An arginine on one of the target's helices stands out at this site, offering a positive charge beside a run of asparagine-rich loop and hydrophobic side chains. The target is a transglycosylase SLT domain-containing protein from Alphaproteobacteria, possibly just one domain of it, and the binder is a 66-residue minibinder. The structures here are models, and every effect on binding is predicted from them rather than measured.

Target sequence: MPAWNPHDLTIQFNRAKTYNWLAAFQKAATDYGFPMEVLLGVASRETNMNNIVGDGGHGYGIMQIDDRSFADWCHSGQWKDVAAGIDKGAFVLNQKRQQVIDGQGKNLQVGGVSFQGVANLDPHDLLRISIAAYNSGLWAYCSFSQGLDPDARTTGHDYSMDTLKRAEILKSLLA

Starting binder: MSKFLKELKEVYKKKSDFFIPEFKEEYEEILKELEKSGGNDKELKKLFQEKMGMPAERFLKMMGLR

The predicted pose of the binder on its target:
Amino acid sequence: MPAWNPHDLTIQFNRAKTYNWLAAFQKAATDYGFPMEVLLGVASRETNMNNIVGDGGHGYGIMQIDDRSFADWCHSGQWKDVAAGIDKGAFVLNQKRQQVIDGQGKNLQVGGVSFQGVANLDPHDLLRISIAAYNSGLWAYCSFSQGLDPDARTTGHDYSMDTLKRAEILKSLLA
Amino acid sequence: MSKFLKELKEVYKKKSDFFIPEFKEEYEEILKELEKSGGNDKELKKLFQEKMGMPAERFLKMMGLR
Repeated sequence: MPAWNPHDLTIQFNRAKTYNWLAAFQKAATDYGFPMEVLLGVASRETNMNNIVGDGGHGYGIMQIDDRSFADWCHSGQWKDVAAGIDKGAFVLNQKRQQVIDGQGKNLQVGGVSFQGVANLDPHDLLRISIAAYNSGLWAYCSFSQGLDPDARTTGHDYSMDTLKRAEILKSLLA
Repeated sequence: MSKFLKELKEVYKKKSDFFIPEFKEEYEEILKELEKSGGNDKELKKLFQEKMGMPAERFLKMMGLR
């Protein structure tokens, strides 16, 4: 990722506040059981808090919902409702977390590679793997199972770590 | 007109369907301010980042110009 600074995050936070998106982040956080700042961190990492189409036309809205996975949702224009996009992003993050939870202690596959899901993940490892999986899918869990950082196969090799650094700053702005 | 400003206007003209109305209005105001500044590409990219909270090169990459 290009370098960013804390002032950029202040601008991103103020956009969310100005457009009244903070309530949607809080509701999604409550509905899906995430810290609110984690969802803010994902939106910051994905779009710098901008509700746009990116990734050559495949990433939709503030949480960059993938139109190859959610074609009808993306192409019907639902991403234009920012609250719906935030909810959908939290839904996706929860799907990734649930895949990791369900995979503990099991033989799994990703991209033709077999791996053993790590049992008894502590909450921090689960969160890191889940955030990394938002970007790279089960490759995040595969990497972790191999003794690598969960971000090893993510864009920039830093996806969950960078998201959590953003989350920390955004949490301080909530106070 | 600077190269960066031409690129931003091209995004507006060809990719406005990628914007919601609120962002479109904000983007129009940013374009006006960048034009008024009279800056070179480096100065315009710095001002863009200060207003958007997003590095200029990241925005252009998301829009498919990089």

That arginine is the target's Arg15, initially salt-bridged to the binder's Glu26. Each step changes one binder residue in the reference, meaning the best design so far.

Step 1 is p.Arg58Lys, in helix 4. The arginine lies against the target's Met1 and Pro2 and hydrogen-bonds to the backbone of Arg45 and Glu46. Applied to this binder, the change is predicted to be strongly beneficial, and it becomes the reference. Lysine keeps the bond to Arg45 and both packs against and hydrogen-bonds to the target's Asn48. The slimmer side chain may fit there more easily.

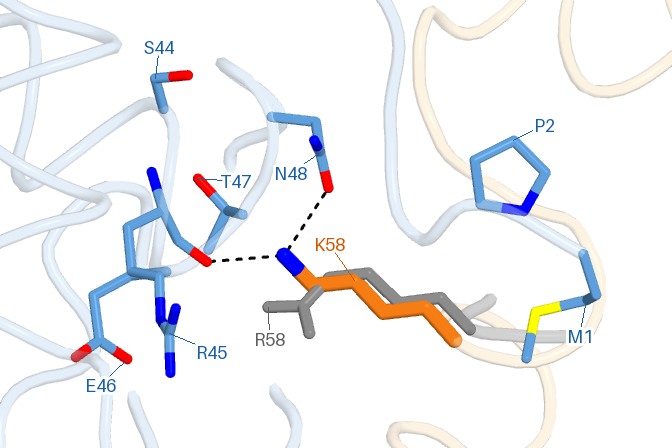
Binder change p.Arg58Lys near the target's Arg45, Glu46 and Asn48, with the old side chain gray, the new one orange and target residues blue. Each close-up shows one of several predicted models, with close polar atoms joined by dashes; some don't hold up in repeat predictions, and the text doesn't count them.

Step 2, p.Phe59Arg, replaces a helix 4 ring resting on the target's Ile52. My read is probably a large loss in predicted affinity. Arginine only grazes the target's Asn50, and the binder's Phe18 loses its backbone bond to Val53. A charged group is presumably poor cover for an isoleucine.

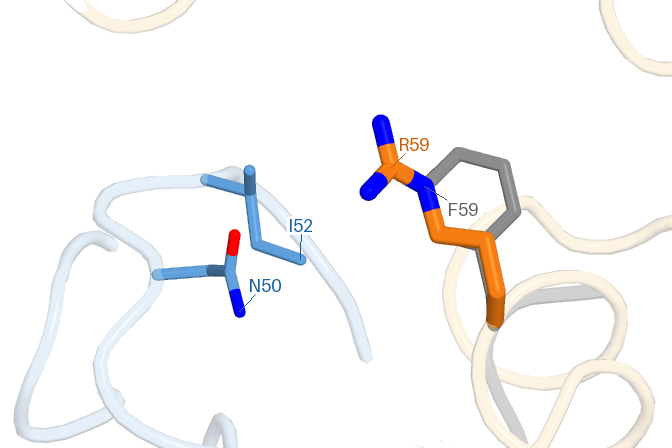
Binder change p.Phe59Arg with the target's Asn50 and Ile52.

Step 3 is p.Glu50Met, where the helix 3 glutamate just brushes the target's Ile11. One would expect this variant to bind about as tightly as the reference. Methionine makes the same marginal contact, so its hydrophobicity likely has little to work with.

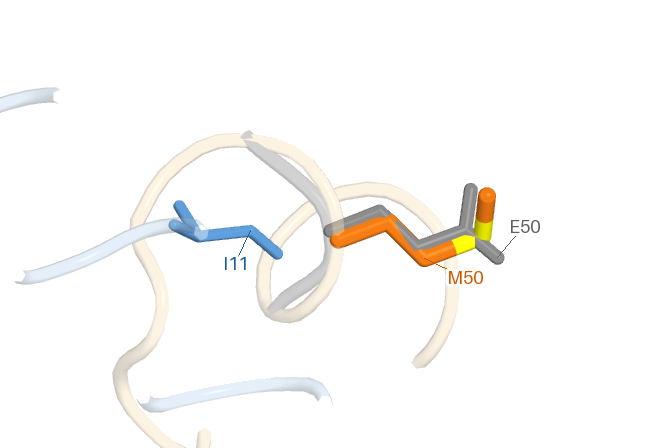
Binder change p.Glu50Met beside the target's Ile11.

Step 4, p.Met54Ser, alters a loop residue nestled against the target's Thr47, Asn48 and Asn50. The change is predicted to be severely detrimental to binding. The variant finds no reliable placement on the target, so its contacts are unknown. I suspect serine is too short to fill the space.

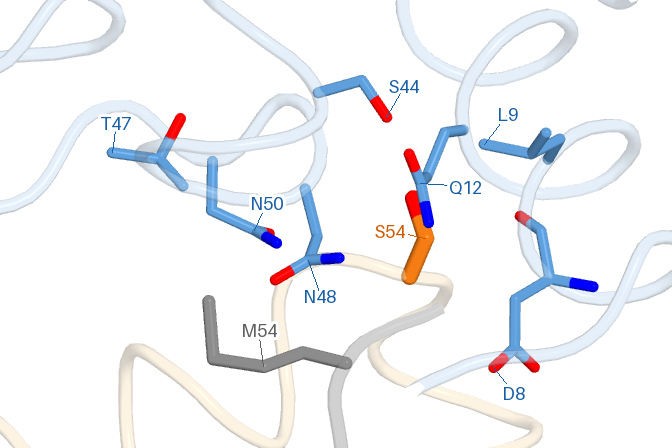
Binder change p.Met54Ser, with the variant overlaid on the earlier design's pose, near the target's Thr47, Asn48 and Asn50.

Step 5 is p.Phe23Leu, in helix 2, where the ring sits against the target's Ile52. Here I read no real difference in predicted affinity. Leucine leans on the target's Asn51 instead, so trading one nonpolar contact for another seems to break even.

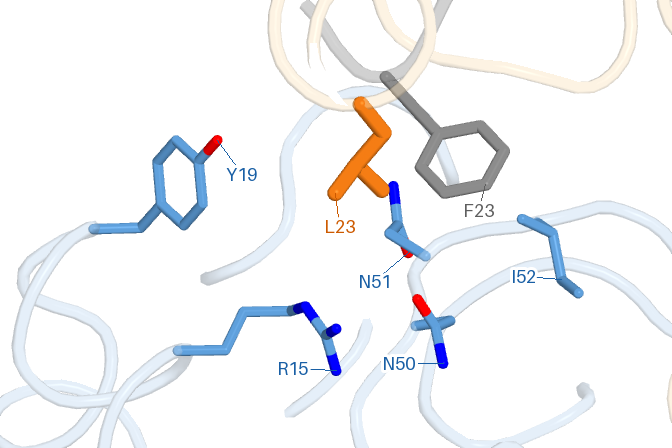
Binder change p.Phe23Leu near the target's Asn50, Asn51 and Ile52.

Step 6 is p.Phe18Leu, in helix 1. Phenylalanine contacts the target's Val53 and Gly57, and its backbone hydrogen-bonds to that of Val53. One would expect the variant to bind more tightly, and it becomes the reference, with Lys58 retained. Leucine itself hardly reaches the target, skimming Trp79. However, the binder's Ile20 gains contact with Asn51, its Phe23 with Asn50, and its Met52 backbone switches from Asn50 to Arg15. Other contacts are lost, but the smaller residue may let the binder settle better overall.

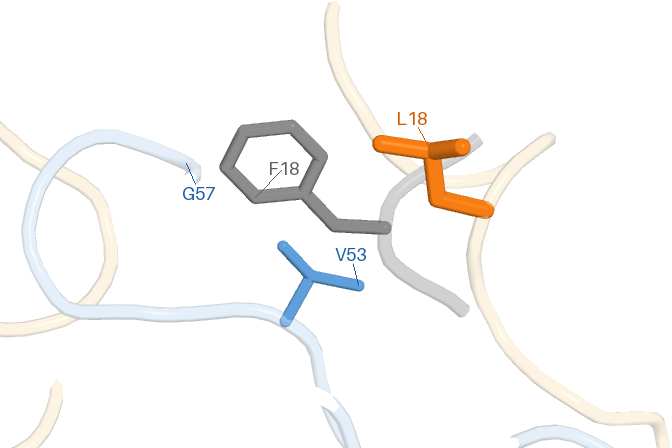
Binder change p.Phe18Leu with the target's Val53 and Gly57.

Step 7, p.Gln49Arg, replaces a helix 3 glutamine that touches and hydrogen-bonds to the target's Asp8. Applied to this reference, it is predicted to hurt binding. Arginine does form a salt bridge with Asp8 and a bond to the target's Ala3 backbone, but the binder's Phe23 leaves Asn50 and its Met52 lets go of Arg15. Accommodating the longer side chain may cost more than the charge pair returns.

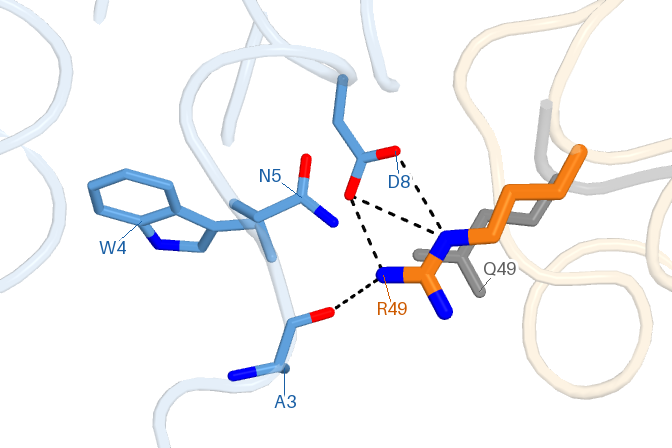
Binder change p.Gln49Arg near the target's Ala3 and Asp8.

Step 8 is p.Met52Lys, in helix 3, where the methionine's backbone hydrogen-bonds to the target's Arg15. My read is probably a steep drop in predicted affinity. Lysine picks up hydrogen bonds to the target's Asn50 but brings its positive charge close to Arg15. Repulsion is the likely culprit.

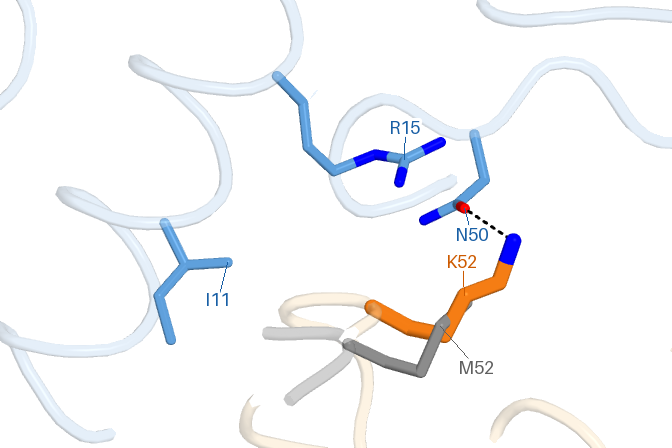
Binder change p.Met52Lys with the target's Ile11, Arg15 and Asn50.

Step 9, p.Lys51Tyr, alters a helix 3 residue in only glancing contact with the target's Ile11 and Arg15. One would expect weaker binding than the reference. Tyrosine is just as peripheral, while the binder's Ile20, Phe23 and Met52 lose their respective contacts with Asn51, Asn50 and Arg15. The bulkier group may disturb the binder's seating.

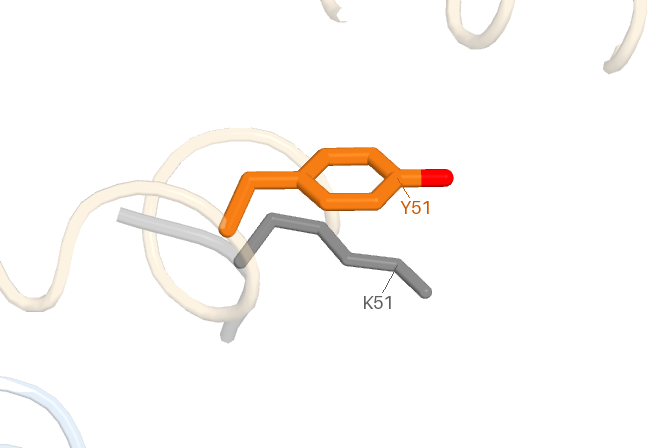
Binder change p.Lys51Tyr, with no target residue close enough to draw.

Step 10 is p.Lys58Phe. The lysine bonds to the target's Arg45 backbone and Asn48, rests on Asn48, and now lies near the like-charged Arg166. The change is predicted to be neutral for binding, so lysine stays. Phenylalanine packs against Thr47 and Asn48, and packing plus relief from repulsion may offset the missing hydrogen bonds. Both lysine and phenylalanine reach Asn48, which the original arginine does not.

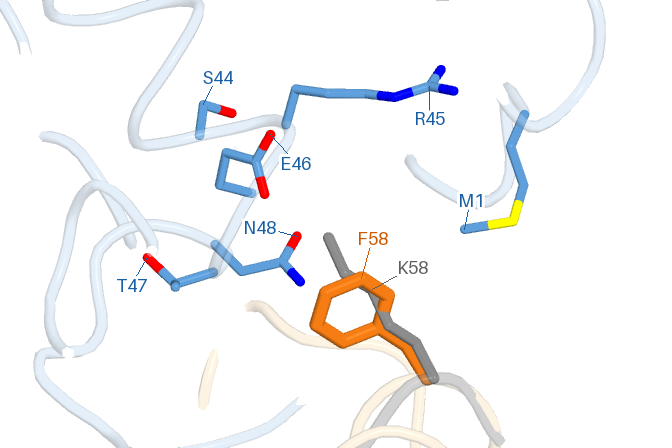
Binder change p.Lys58Phe near the target's Arg45, Thr47 and Asn48.

Step 11, p.Pro55Thr, replaces a loop proline that lightly touches the target's Ala3 and Asn48. I read this as a probable large loss in predicted affinity. Threonine makes no lasting target contact, and the binder's Ile20, Phe23 and Met52 each lose a partner. Proline restricts the backbone, so its job may be to hold the loop in shape.

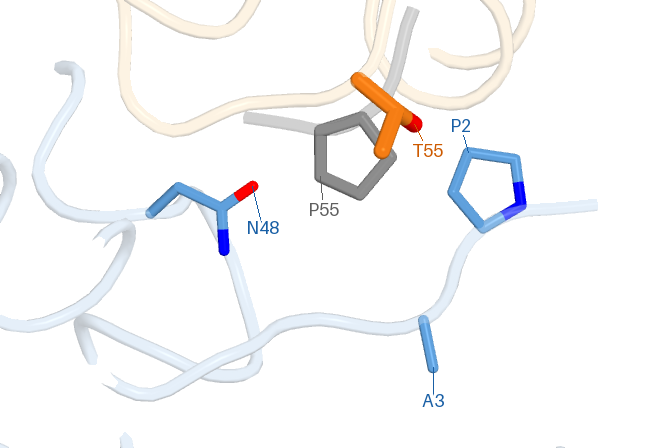
Binder change p.Pro55Thr with the target's Pro2, Ala3 and Asn48.

Step 12 is p.Lys51Arg, back at the lysine on the fringe of the target's Ile11 and Arg15. This variant is expected to bind more weakly than the reference. Arginine keeps the charge and only skims Ile11, while the binder's Met52 loses its bond to Arg15. As with tyrosine, extra bulk is a possible cause, though the direct contacts explain little.

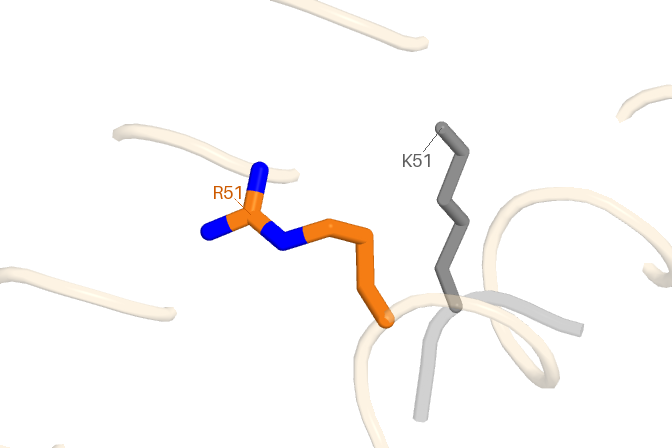
Binder change p.Lys51Arg, with no target residue near enough to show.

Step 13, p.Ile20Met, alters a loop residue lodged against the target's Asn51, Trp79 and Lys80. It is predicted to be highly detrimental to binding. Methionine touches the same residues, so the contacts don't account for a loss this large. Perhaps the stiffer, branched isoleucine fits better or steadies the loop.

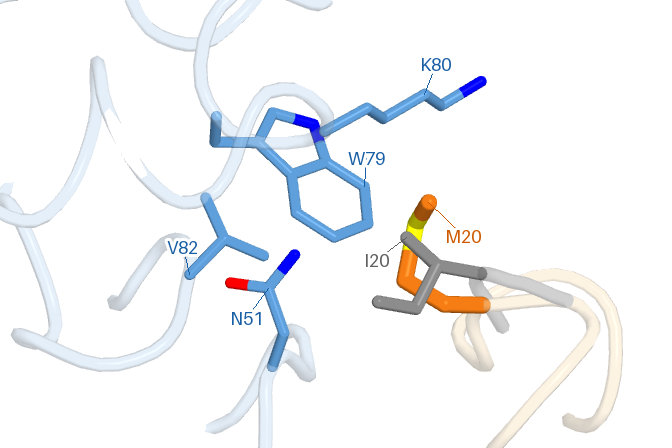
Binder change p.Ile20Met among the target's Asn51, Trp79, Lys80 and Val82.

Step 14 is p.Glu50Leu, with the glutamate now at the margin of the target's His7 and Ile11. My read is probably no real change in predicted affinity. Leucine rests on His7 and adds a backbone hydrogen bond to it. Together with the methionine result, that suggests a tolerant edge position.

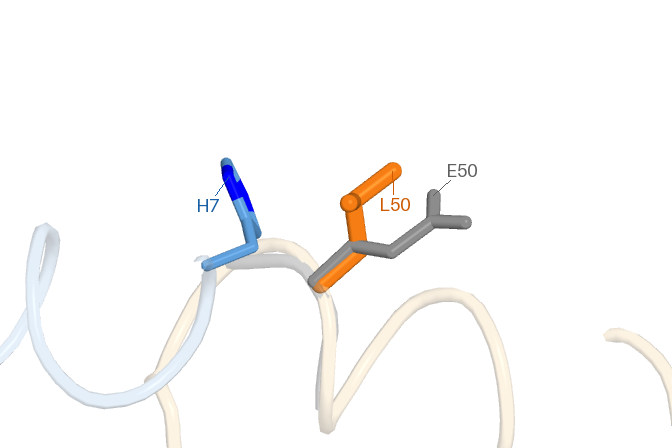
Binder change p.Glu50Leu beside the target's His7.

Step 15, p.Glu22Met, replaces a helix 2 glutamate lying against the target's Tyr19. One would expect this variant to bind less tightly. Methionine keeps that contact, while the binder's Met62 loses Gln64. The acid may suit the surroundings of the target's Arg15 better, but no direct charge pair supports that idea.

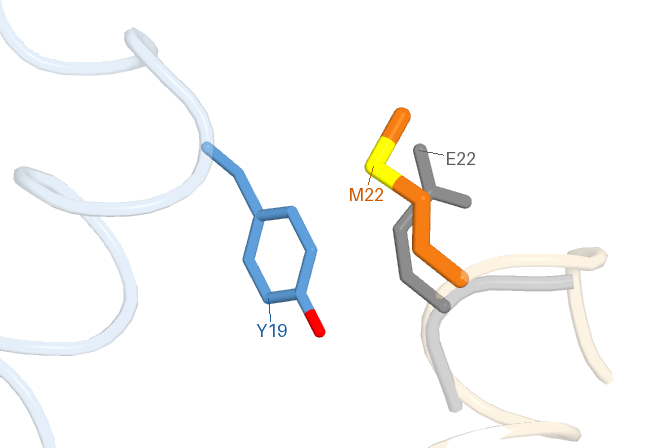
Binder change p.Glu22Met against the target's Tyr19.

The best design overall is p.Phe18Leu+p.Arg58Lys. It is predicted to bind far better than the start, and its interface is modelled with confidence.

Final binder: MSKFLKELKEVYKKKSDLFIPEFKEEYEEILKELEKSGGNDKELKKLFQEKMGMPAEKFLKMMGLR

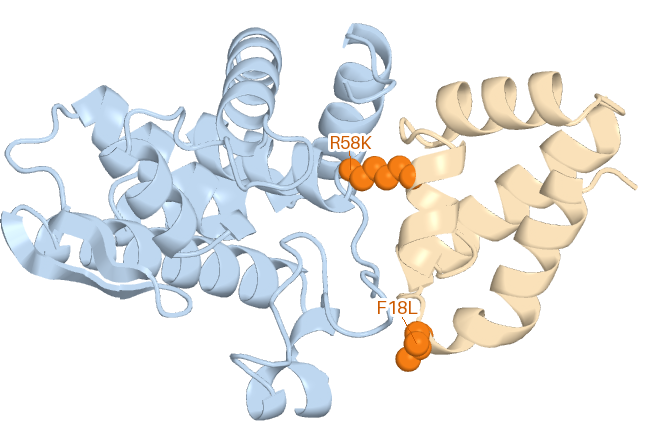
The final complex, with the target pale blue, the binder pale orange and the changed side chains, Leu18 and Lys58, as orange spheres.

So what does this target want? The predictions favor hydrophobic binder side chains along its Thr47 to Ile52 stretch: methionine at 54, phenylalanine at 59, and phenylalanine or leucine at 23. Binder position 58 does best reaching the target's Asn48, with lysine or phenylalanine. Isoleucine is favored at 20 against the target's Trp79 and Lys80, leucine at 18, and proline at 55, probably for loop shape.

On the polar side, the favored binder keeps Gln49 on the target's Asp8, Glu22 on Tyr19, and Glu26 paired with Arg15, although that pair is never tested. Binder position 50 tolerates glutamate, methionine or leucine. The predictions argue against a positive charge at 52 next to the target's Arg15, arginine at 49 or 59, a small polar residue at 54, and bulkier replacements for Lys51.